Biochemist: This site on the target, a DDE-type integrase/transposase/recombinase from Lactobacillaceae, poses a mixed chemical problem. Its strands offer greasy side chains (I16, L18, L26, V37, Y40, I42), but charged D12, R35 and K36 sit close by. A binder has to cover the grease without stranding the charges. The binder is a nanobody, and both chains are numbered sequentially as shown.

Target sequence: HLHDLSGVWQTDITYIQLTNHKWVYLATVLDPEKRKVLGYKIGNTRTAELATSALQMALDKHRKPLIIHSDMGSQYTSAEFNIKCQNYGLKHSYSLKGHPYDNG

Starting nanobody: QVQLQESGGGLVQPGGSLRLSCAASGSTFNVKLMGWYRQPPGKQREWVATIFENILDLYADSVKGRFAISRDNAKNTVYLQMNDLKPEDTAVYYCNAQRRRSSSWGQGTQVTVSS

Folding the sequences together gives this model.
């Protein structure tokens, strides 16, 4: 079936505050349909390498998706991240929130 | 807005155990990170443990192997099981719900480990 595609993975970087003046970044790769974290990486800087490391962990352990979805953060628009997507034949989809959200 | 209420603190001897609970109420939509922090006497609040979604648990090195975080989404409650407690674990423990733009904190529960 043409519609029996690999799933979509979501990737994002958030932070975990350690003290008032310190935090670390957590990059995650998530299967939203199964609600499962497939890969993650913790680091001191919010970089493309952090994002690609989390993605690599997921790819090492799970069948690759058709689509990787992220926001438009610089780590995800970077050449490093997108070259990795290309090397694995992954389509890179960006955030669905392209419009201002009016929440009164 | 998320409102958090911790419970389960108390006085315990070294080597003992306590289980902390954090009940979340209000709008819990899209809260991916829940965690525990502690503020020891005379020190800044420090990270203890985080649970991401219901499935990835992360720990500070000082508590790894002794503490376990878990989350019951049906009850909107996060737990911290604390085993092999040490005097250094004495602190006010705070629950945290972290959103993309903001954090919510509970009022804290006192844990005292003393012989």

Structural biologist: Keep in mind that the structures and the binding outcomes are all computed, not measured. In the starting model, the nanobody's framework residues Y37 and W47 grip target strand residues Q17, I16 and L18. CDR2 covers the greasy patch, and CDR3 reaches Y15 and the acidic D12 and D71.

Biochemist: Start in CDR2 with F52->N/L56->V. F52 lies against target L26, T28 and V37, and L56 against Y40. Can this variant out-bind the starting design?

Structural biologist: No, it is predicted to fall far short, so the starting design remains the current lead. The model settles on no reliable pose, so there are no new contacts to read. Polar asparagine probably suits this greasy patch poorly, though the shorter V56 may share the blame.

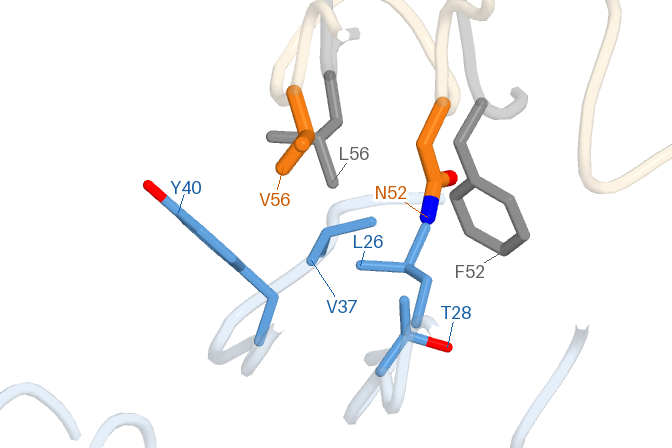
F52->N/L56->V, with the old side chains in gray, the new ones in orange and target residues L26, T28, V37 and Y40 in blue. In every panel, a dashed line is a polar contact in that particular model; a bond that most other predictions lack is treated as absent in the text.

Biochemist: Next is L33->M/T50->F/Q98->S, spread over all three CDRs. L33 packs against T14 and T50 against I16, while Q98's side chain hydrogen-bonds to the backbone of Y15. Does this weaken binding?

Structural biologist: Yes, the prediction is weaker binding, and the lead stands. Again the pose is unreliable. Serine is shorter than glutamine and may not reach Y15 as well, but three mutations came together and none can be singled out.

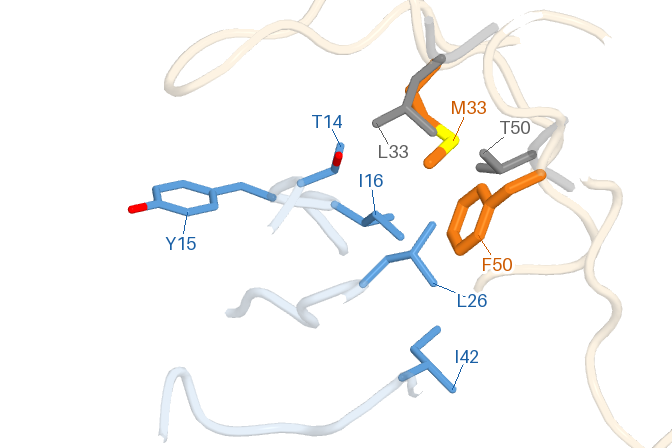
L33->M and T50->F, near target residues T14, Y15, I16, L26 and I42.

Biochemist: Back to CDR2 for F52->Y/I55->L. F52 still covers L26, T28 and V37, and I55 rests on K36 and V37. How should this variant be ranked against the current lead?

Structural biologist: Above it, by prediction, so it becomes the current lead. Y52 now hydrogen-bonds to target T28 and packs there, while L55 touches R35 as well as K36 and V37. Tyrosine likely helps by keeping an aromatic ring and adding a hydroxyl, though the pair was not separated.

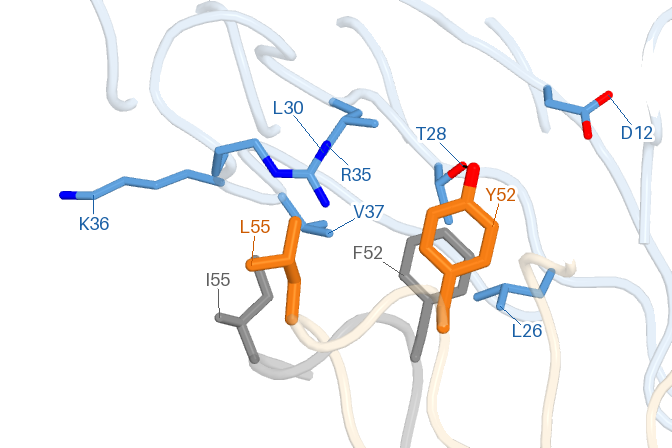
F52->Y/I55->L, near target residues L26, T28, R35, K36 and V37.

Biochemist: Now N30->G/R100->G. In the new lead, N30 only grazes Y101. R100, which bridged to D12 and D71 in the starting model, now just brushes G104. Can the double glycine variant out-bind the lead?

Structural biologist: No, it is predicted to tie, and the lead is kept. G30 has no lasting contact, G100 lightly meets Y15, and Q98 loses its packing on Y15. The side chains removed were doing little in this pose, which may be why their loss costs little.

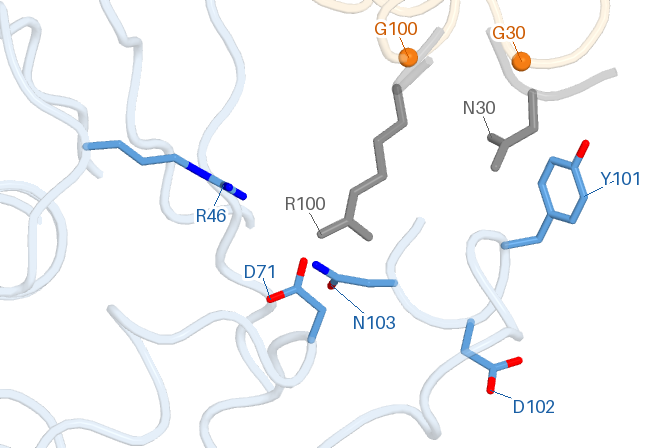
N30->G/R100->G, near target residues D71, Y101, D102 and N103.

Biochemist: Take F29->L/Y52->N. F29, in CDR1, has no lasting contact with the target; Y52 has its hydrogen bond and packing at T28. Does the pair weaken binding?

Structural biologist: Yes, by a wide margin in the prediction, and the lead is unchanged. No trustworthy pose emerges, so the contacts can't explain the drop. Losing the aromatic ring at 52 is a plausible cost, but F29->L came with it.

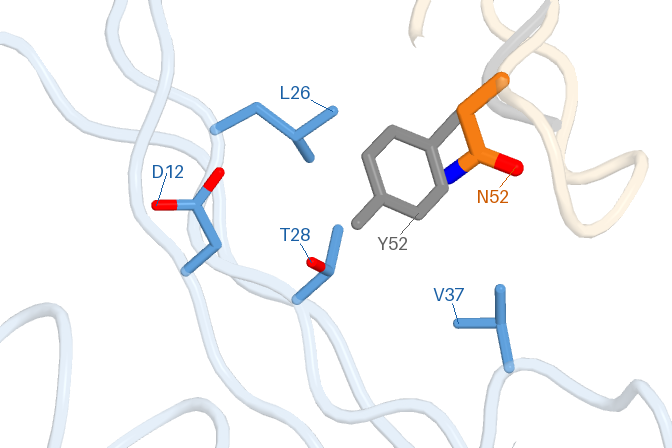
Y52->N laid onto the earlier design's pose, near target residues D12, L26, T28 and V37.

Biochemist: Position 52 again, with F29->L/Y52->W/R99->Y. Y52 is the T28 partner, while F29 and R99 make no steady contact. Where does this variant rank?

Structural biologist: Level with the current lead, as predicted, so nothing is carried forward. W52 packs against L26, L30 and V37 but gives up the hydrogen bond to T28. Broader greasy contact may offset the lost polar one. L29 and Y99 still don't engage the target.

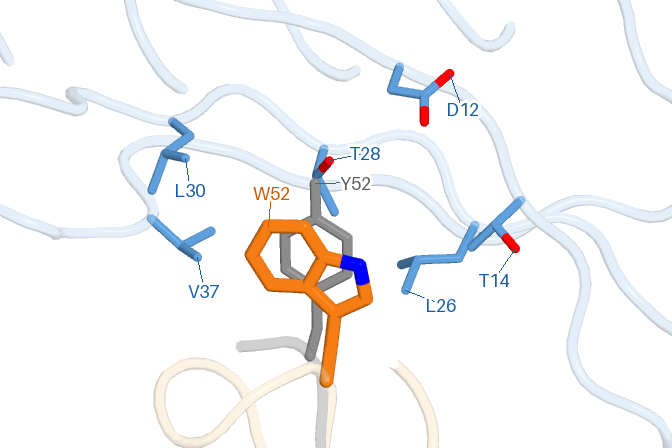
Y52->W, near target residues L26, T28, L30 and V37.

Biochemist: What about F29->Y/V31->Y/R99->E? None of the three original residues holds a steady contact. Can this variant out-bind the lead?

Structural biologist: No, a tie is predicted, and the lead stays. The new residues don't settle on the target either. K32, which wasn't mutated, gains a salt bridge with D12, a sensible pairing of opposite charges, yet the overall prediction doesn't move.

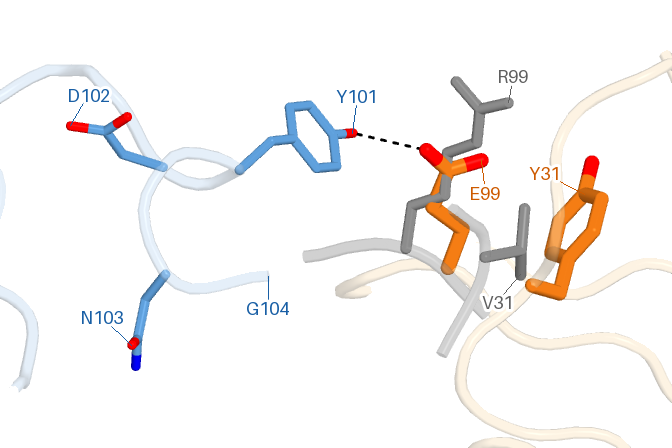
V31->Y and R99->E, near target residues Y101, D102, N103 and G104.

Biochemist: Now a more polar set, L33->H/Y52->N/L55->E. L33 packs on T14, Y52 bonds to T28, and L55 lies along R35, K36 and V37. Does it weaken binding?

Structural biologist: No, predicted binding looks unaffected, though the lead isn't replaced. H33 hydrogen-bonds to T14 and to the backbone of Y15, and packs on I16. N52 makes only slight contact, E55 none that lasts, and N54 picks up L30. The new contacts of H33 may compensate for those lost in CDR2.

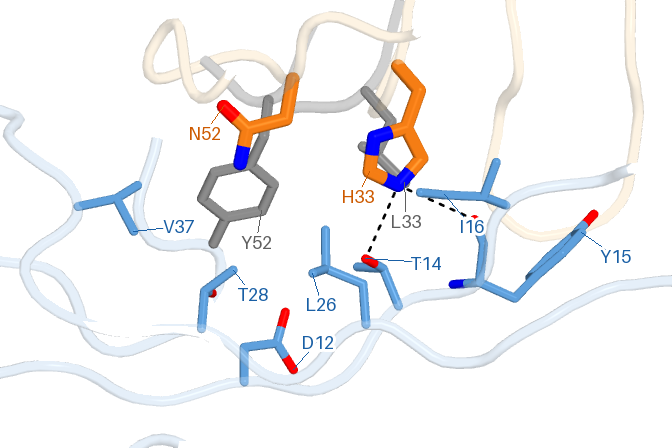
L33->H/Y52->N, near target residues T14, Y15, I16, T28 and V37.

Biochemist: Try L33->P/T50->I/R99->Y. L33 sits on T14, T50 on I16, and R99 on nothing steady. How does it rank?

Structural biologist: Far below the current lead in the prediction, so it is dropped. P33 still meets T14, but the whole pose shifts: I50 only skims I16 and L26, and W47, L56 and Q98 lose packing on I16, L26 and Y15. Proline's rigidity may disturb CDR1, though T50->I could contribute.

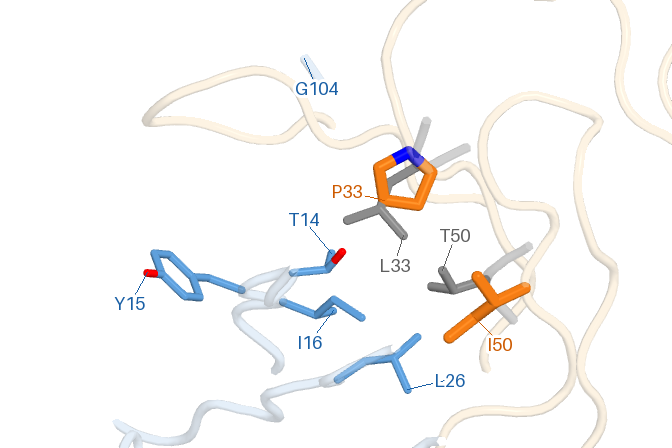
L33->P/T50->I, near target residues T14, Y15, I16 and L26.

Biochemist: Consider V31->R/L33->S in CDR1. V31 is idle, and L33 packs on T14. Can this variant out-bind the lead?

Structural biologist: No, it is predicted to fall short, and the lead holds. S33 hardly meets T14 and R31 finds no steady partner, although neighboring R101 now packs on Y15. Serine is smaller and more polar than leucine, so lost greasy contact is the likelier cost.

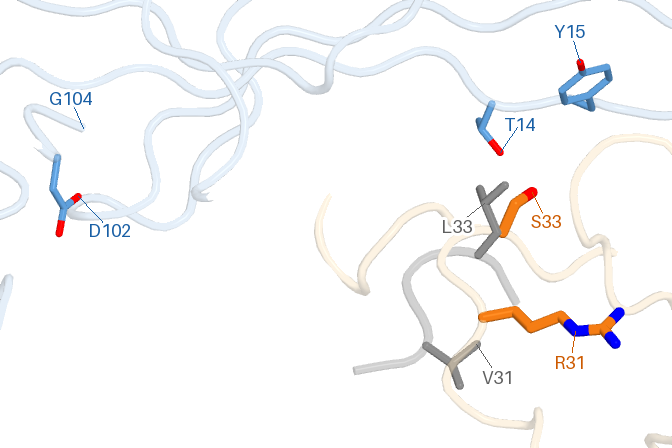
V31->R/L33->S, near target residues T14, Y15, D102 and G104.

Biochemist: A conservative-looking pair next, L56->M/L58->M. L56 covers L26, V37 and Y40; L58 covers L26, Y40 and I42. Does methionine weaken binding?

Structural biologist: Yes, severely, according to the prediction, so both leucines stay. M56 keeps its neighbors, but M58 moves to I16 and L26, leaving Y40 and I42, and T50 loses I16. Methionine's floppier chain may fill this patch less well.

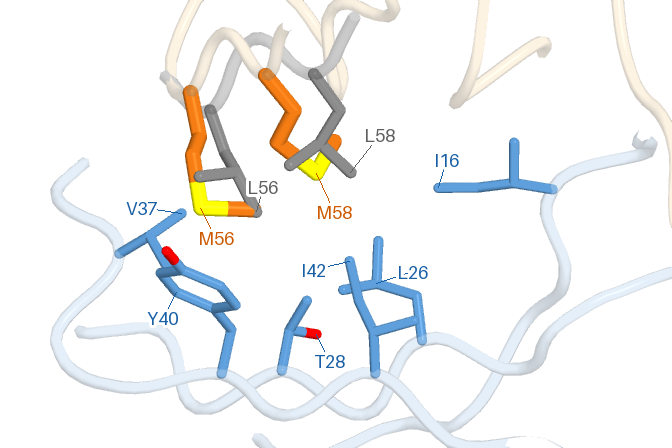
L56->M/L58->M, near target residues I16, L26, V37, Y40 and I42.

Biochemist: Then K32->L/Q98->Y. K32 has no steady contact in the lead, while Q98 bonds to the Y15 backbone and packs on Y15. Where does the variant rank?

Structural biologist: Below the current lead, by prediction, and it isn't kept. Y98 still packs on Y15 but lacks the hydrogen bond, and L55 lets go of R35. The missing bond is a reasonable suspect, but K32->L also removes a positive charge.

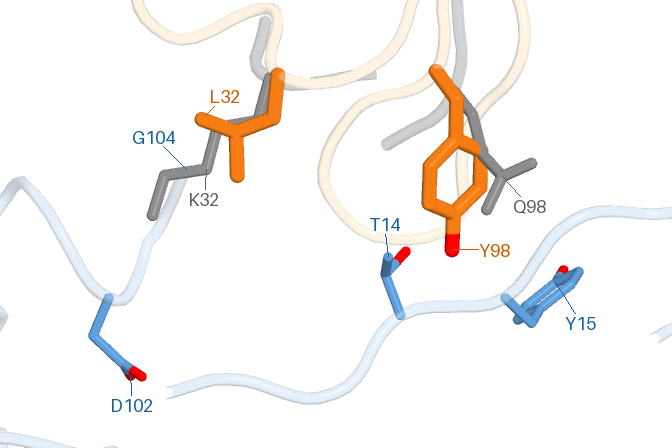
K32->L/Q98->Y, near target residues T14, Y15, D102 and G104.

Biochemist: Now N30->G/E53->L. N30 grazes Y101. E53 bridged to R35 in the starting model but only touches it lightly in the lead. Can this variant out-bind the lead?

Structural biologist: Yes, it is predicted to, and it becomes the current lead. G30 makes no steady contact, and L53 lightly touches L30. A greasy side chain suits L30 better than a charged one, but so slight a contact doesn't fully explain the gain.

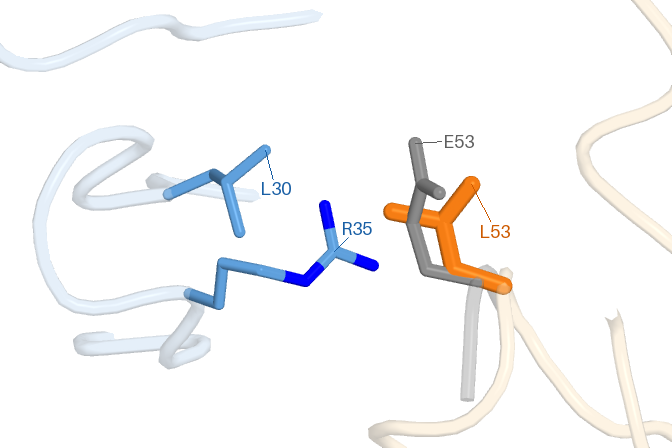
E53->L, near target residues L30 and R35.

Biochemist: In CDR3, take R100->G/S103->N. R100 lightly touches Y15, and S103 has no lasting contact. Does this weaken binding?

Structural biologist: No, predicted binding looks unaffected, and the lead is retained. G100 touches nothing steadily, while N103 brushes Y15 and Q17. Weak contacts are traded for weak contacts, which fits a level result.

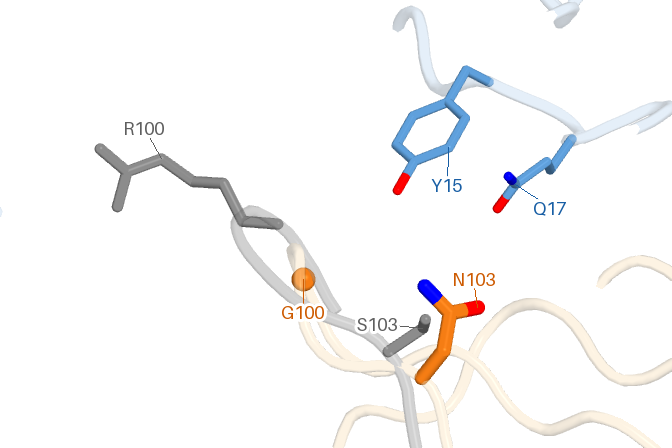
R100->G/S103->N, near target residues Y15 and Q17.

Biochemist: A bolder CDR2 set is T50->L/L55->Y/L58->E. T50 packs on I16, L55 on R35, K36 and V37, and L58 on L26, Y40 and I42. How should it be ranked?

Structural biologist: Far below the current lead, the prediction says, so it goes no further. No dependable pose is found. Glutamate at 58 would put a negative charge among greasy residues, a likely penalty, but the other mutations can't be cleared.

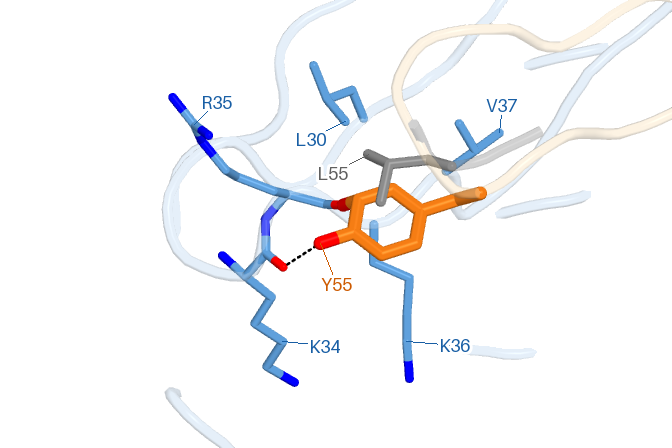
L55->Y, near target residues L30, K34, R35, K36 and V37.

Biochemist: Return to CDR1 with L33->S/R100->G. In this lead L33 lightly touches T14, Y15, I16 and L26, and R100 touches Y15. Can the variant out-bind the lead?

Structural biologist: No, it is predicted to fall short, leaving the lead in place. S33 keeps only a light touch on Y15. Y52 swaps V37 for T14, R101 packs on Y15, and Q98 loses its backbone hydrogen bond. R100->G tied in both earlier pairings, so suspicion leans toward L33->S and its lost greasy surface.

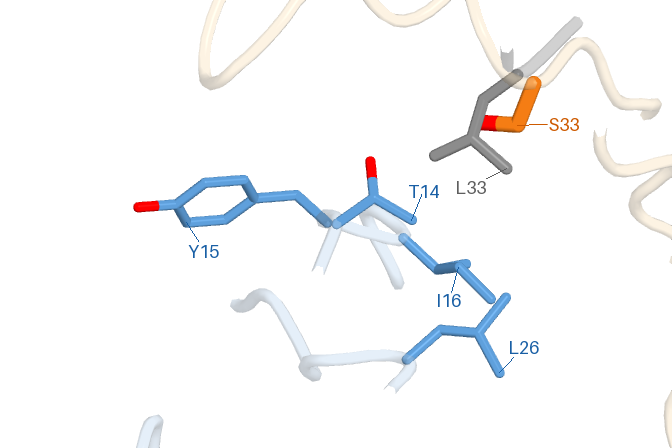
L33->S, near target residues T14, Y15, I16 and L26.

Biochemist: Now L33->G/L56->W. L33 has those same light contacts, and L56 packs on L26 and Y40. Does this weaken binding?

Structural biologist: Yes, the predicted loss is large, and the lead stands. There is no reliable pose to interpret. Glycine removes the side chain at 33 while tryptophan adds bulk at 56, and either could hurt.

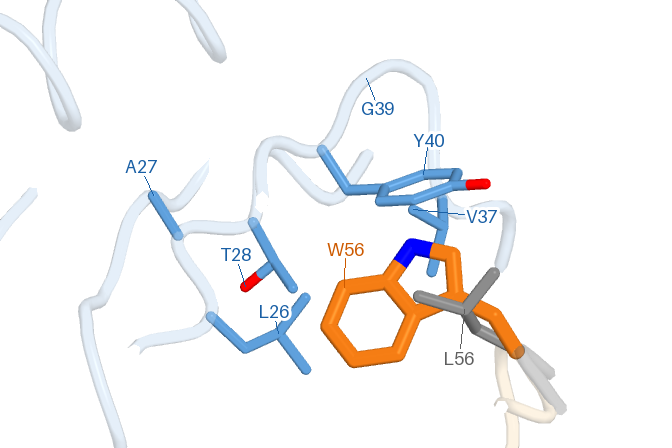
L56->W laid onto the earlier design's pose, near target residues L26, V37, G39 and Y40.

Biochemist: Consider T28->L/N54->G/D57->P, all in the binder. Its T28 and D57 have no steady contact, and N54 barely meets target R35. Where does this variant rank?

Structural biologist: Above the current lead, as predicted, so it takes over. None of the new residues holds the target steadily, and T50, L55 and L56 even lose packing on I16, K36 and L26. The contacts don't explain the gain. Glycine and proline do change loop flexibility, but that is only a possibility here.

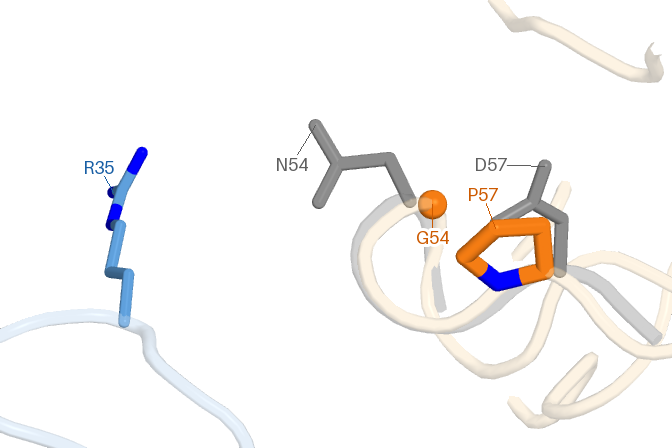
N54->G/D57->P, near target residue R35.

Biochemist: So which design finishes as the overall best?

Structural biologist: That last variant, which is predicted to bind far better than the starting design. It carries T28->L, N30->G, F52->Y, E53->L, N54->G, I55->L and D57->P.

Final nanobody: QVQLQESGGGLVQPGGSLRLSCAASGSLFGVKLMGWYRQPPGKQREWVATIYLGLLPLYADSVKGRFAISRDNAKNTVYLQMNDLKPEDTAVYYCNAQRRRSSSWGQGTQVTVSS

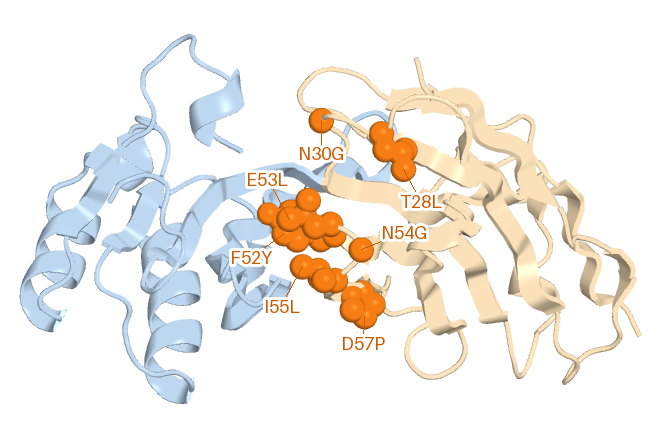
The whole final complex, with the target in pale blue, the binder in pale orange and the side chains that differ from the start as orange spheres.

Biochemist: What, then, does this target want from a binder?

Structural biologist: The predictions favor a greasy CDR2 surface with a few well-placed polar contacts. At 52, an aromatic residue looks best: tyrosine packs on L26, T28 and V37 and bonds to T28, and tryptophan ties. Asparagine sat in two large losses, yet tied alongside L33->H/L55->E, so it is risky rather than ruled out.

Keep leucine at 56 and 58, over V37, Y40, L26 and I42. Every set that changed either one lost heavily, though always in combination. Leucine at 55 also serves well beside R35 and V37.

At 33, leucine is the safer choice against T14 and I16. Serine fell short in both its pairings, while histidine held level in one set. Keep T50 and Q98 too: no replacement helped, though each came with other mutations. Q98's side chain bonds to the Y15 backbone.

Framework Y37 and W47 hold Q17, I16 and L18 in the final model, but neither was tested. K32 pairs there with D12, so a positive charge is sensible. R100 seems dispensable, since glycine tied twice there.

Avoid charge or polarity facing the greasy strands, and be wary of swapping one greasy side chain for another as if they were equivalent. The gains from N30->G/E53->L and T28->L/N54->G/D57->P belong to those sets as wholes, not to any single mutation.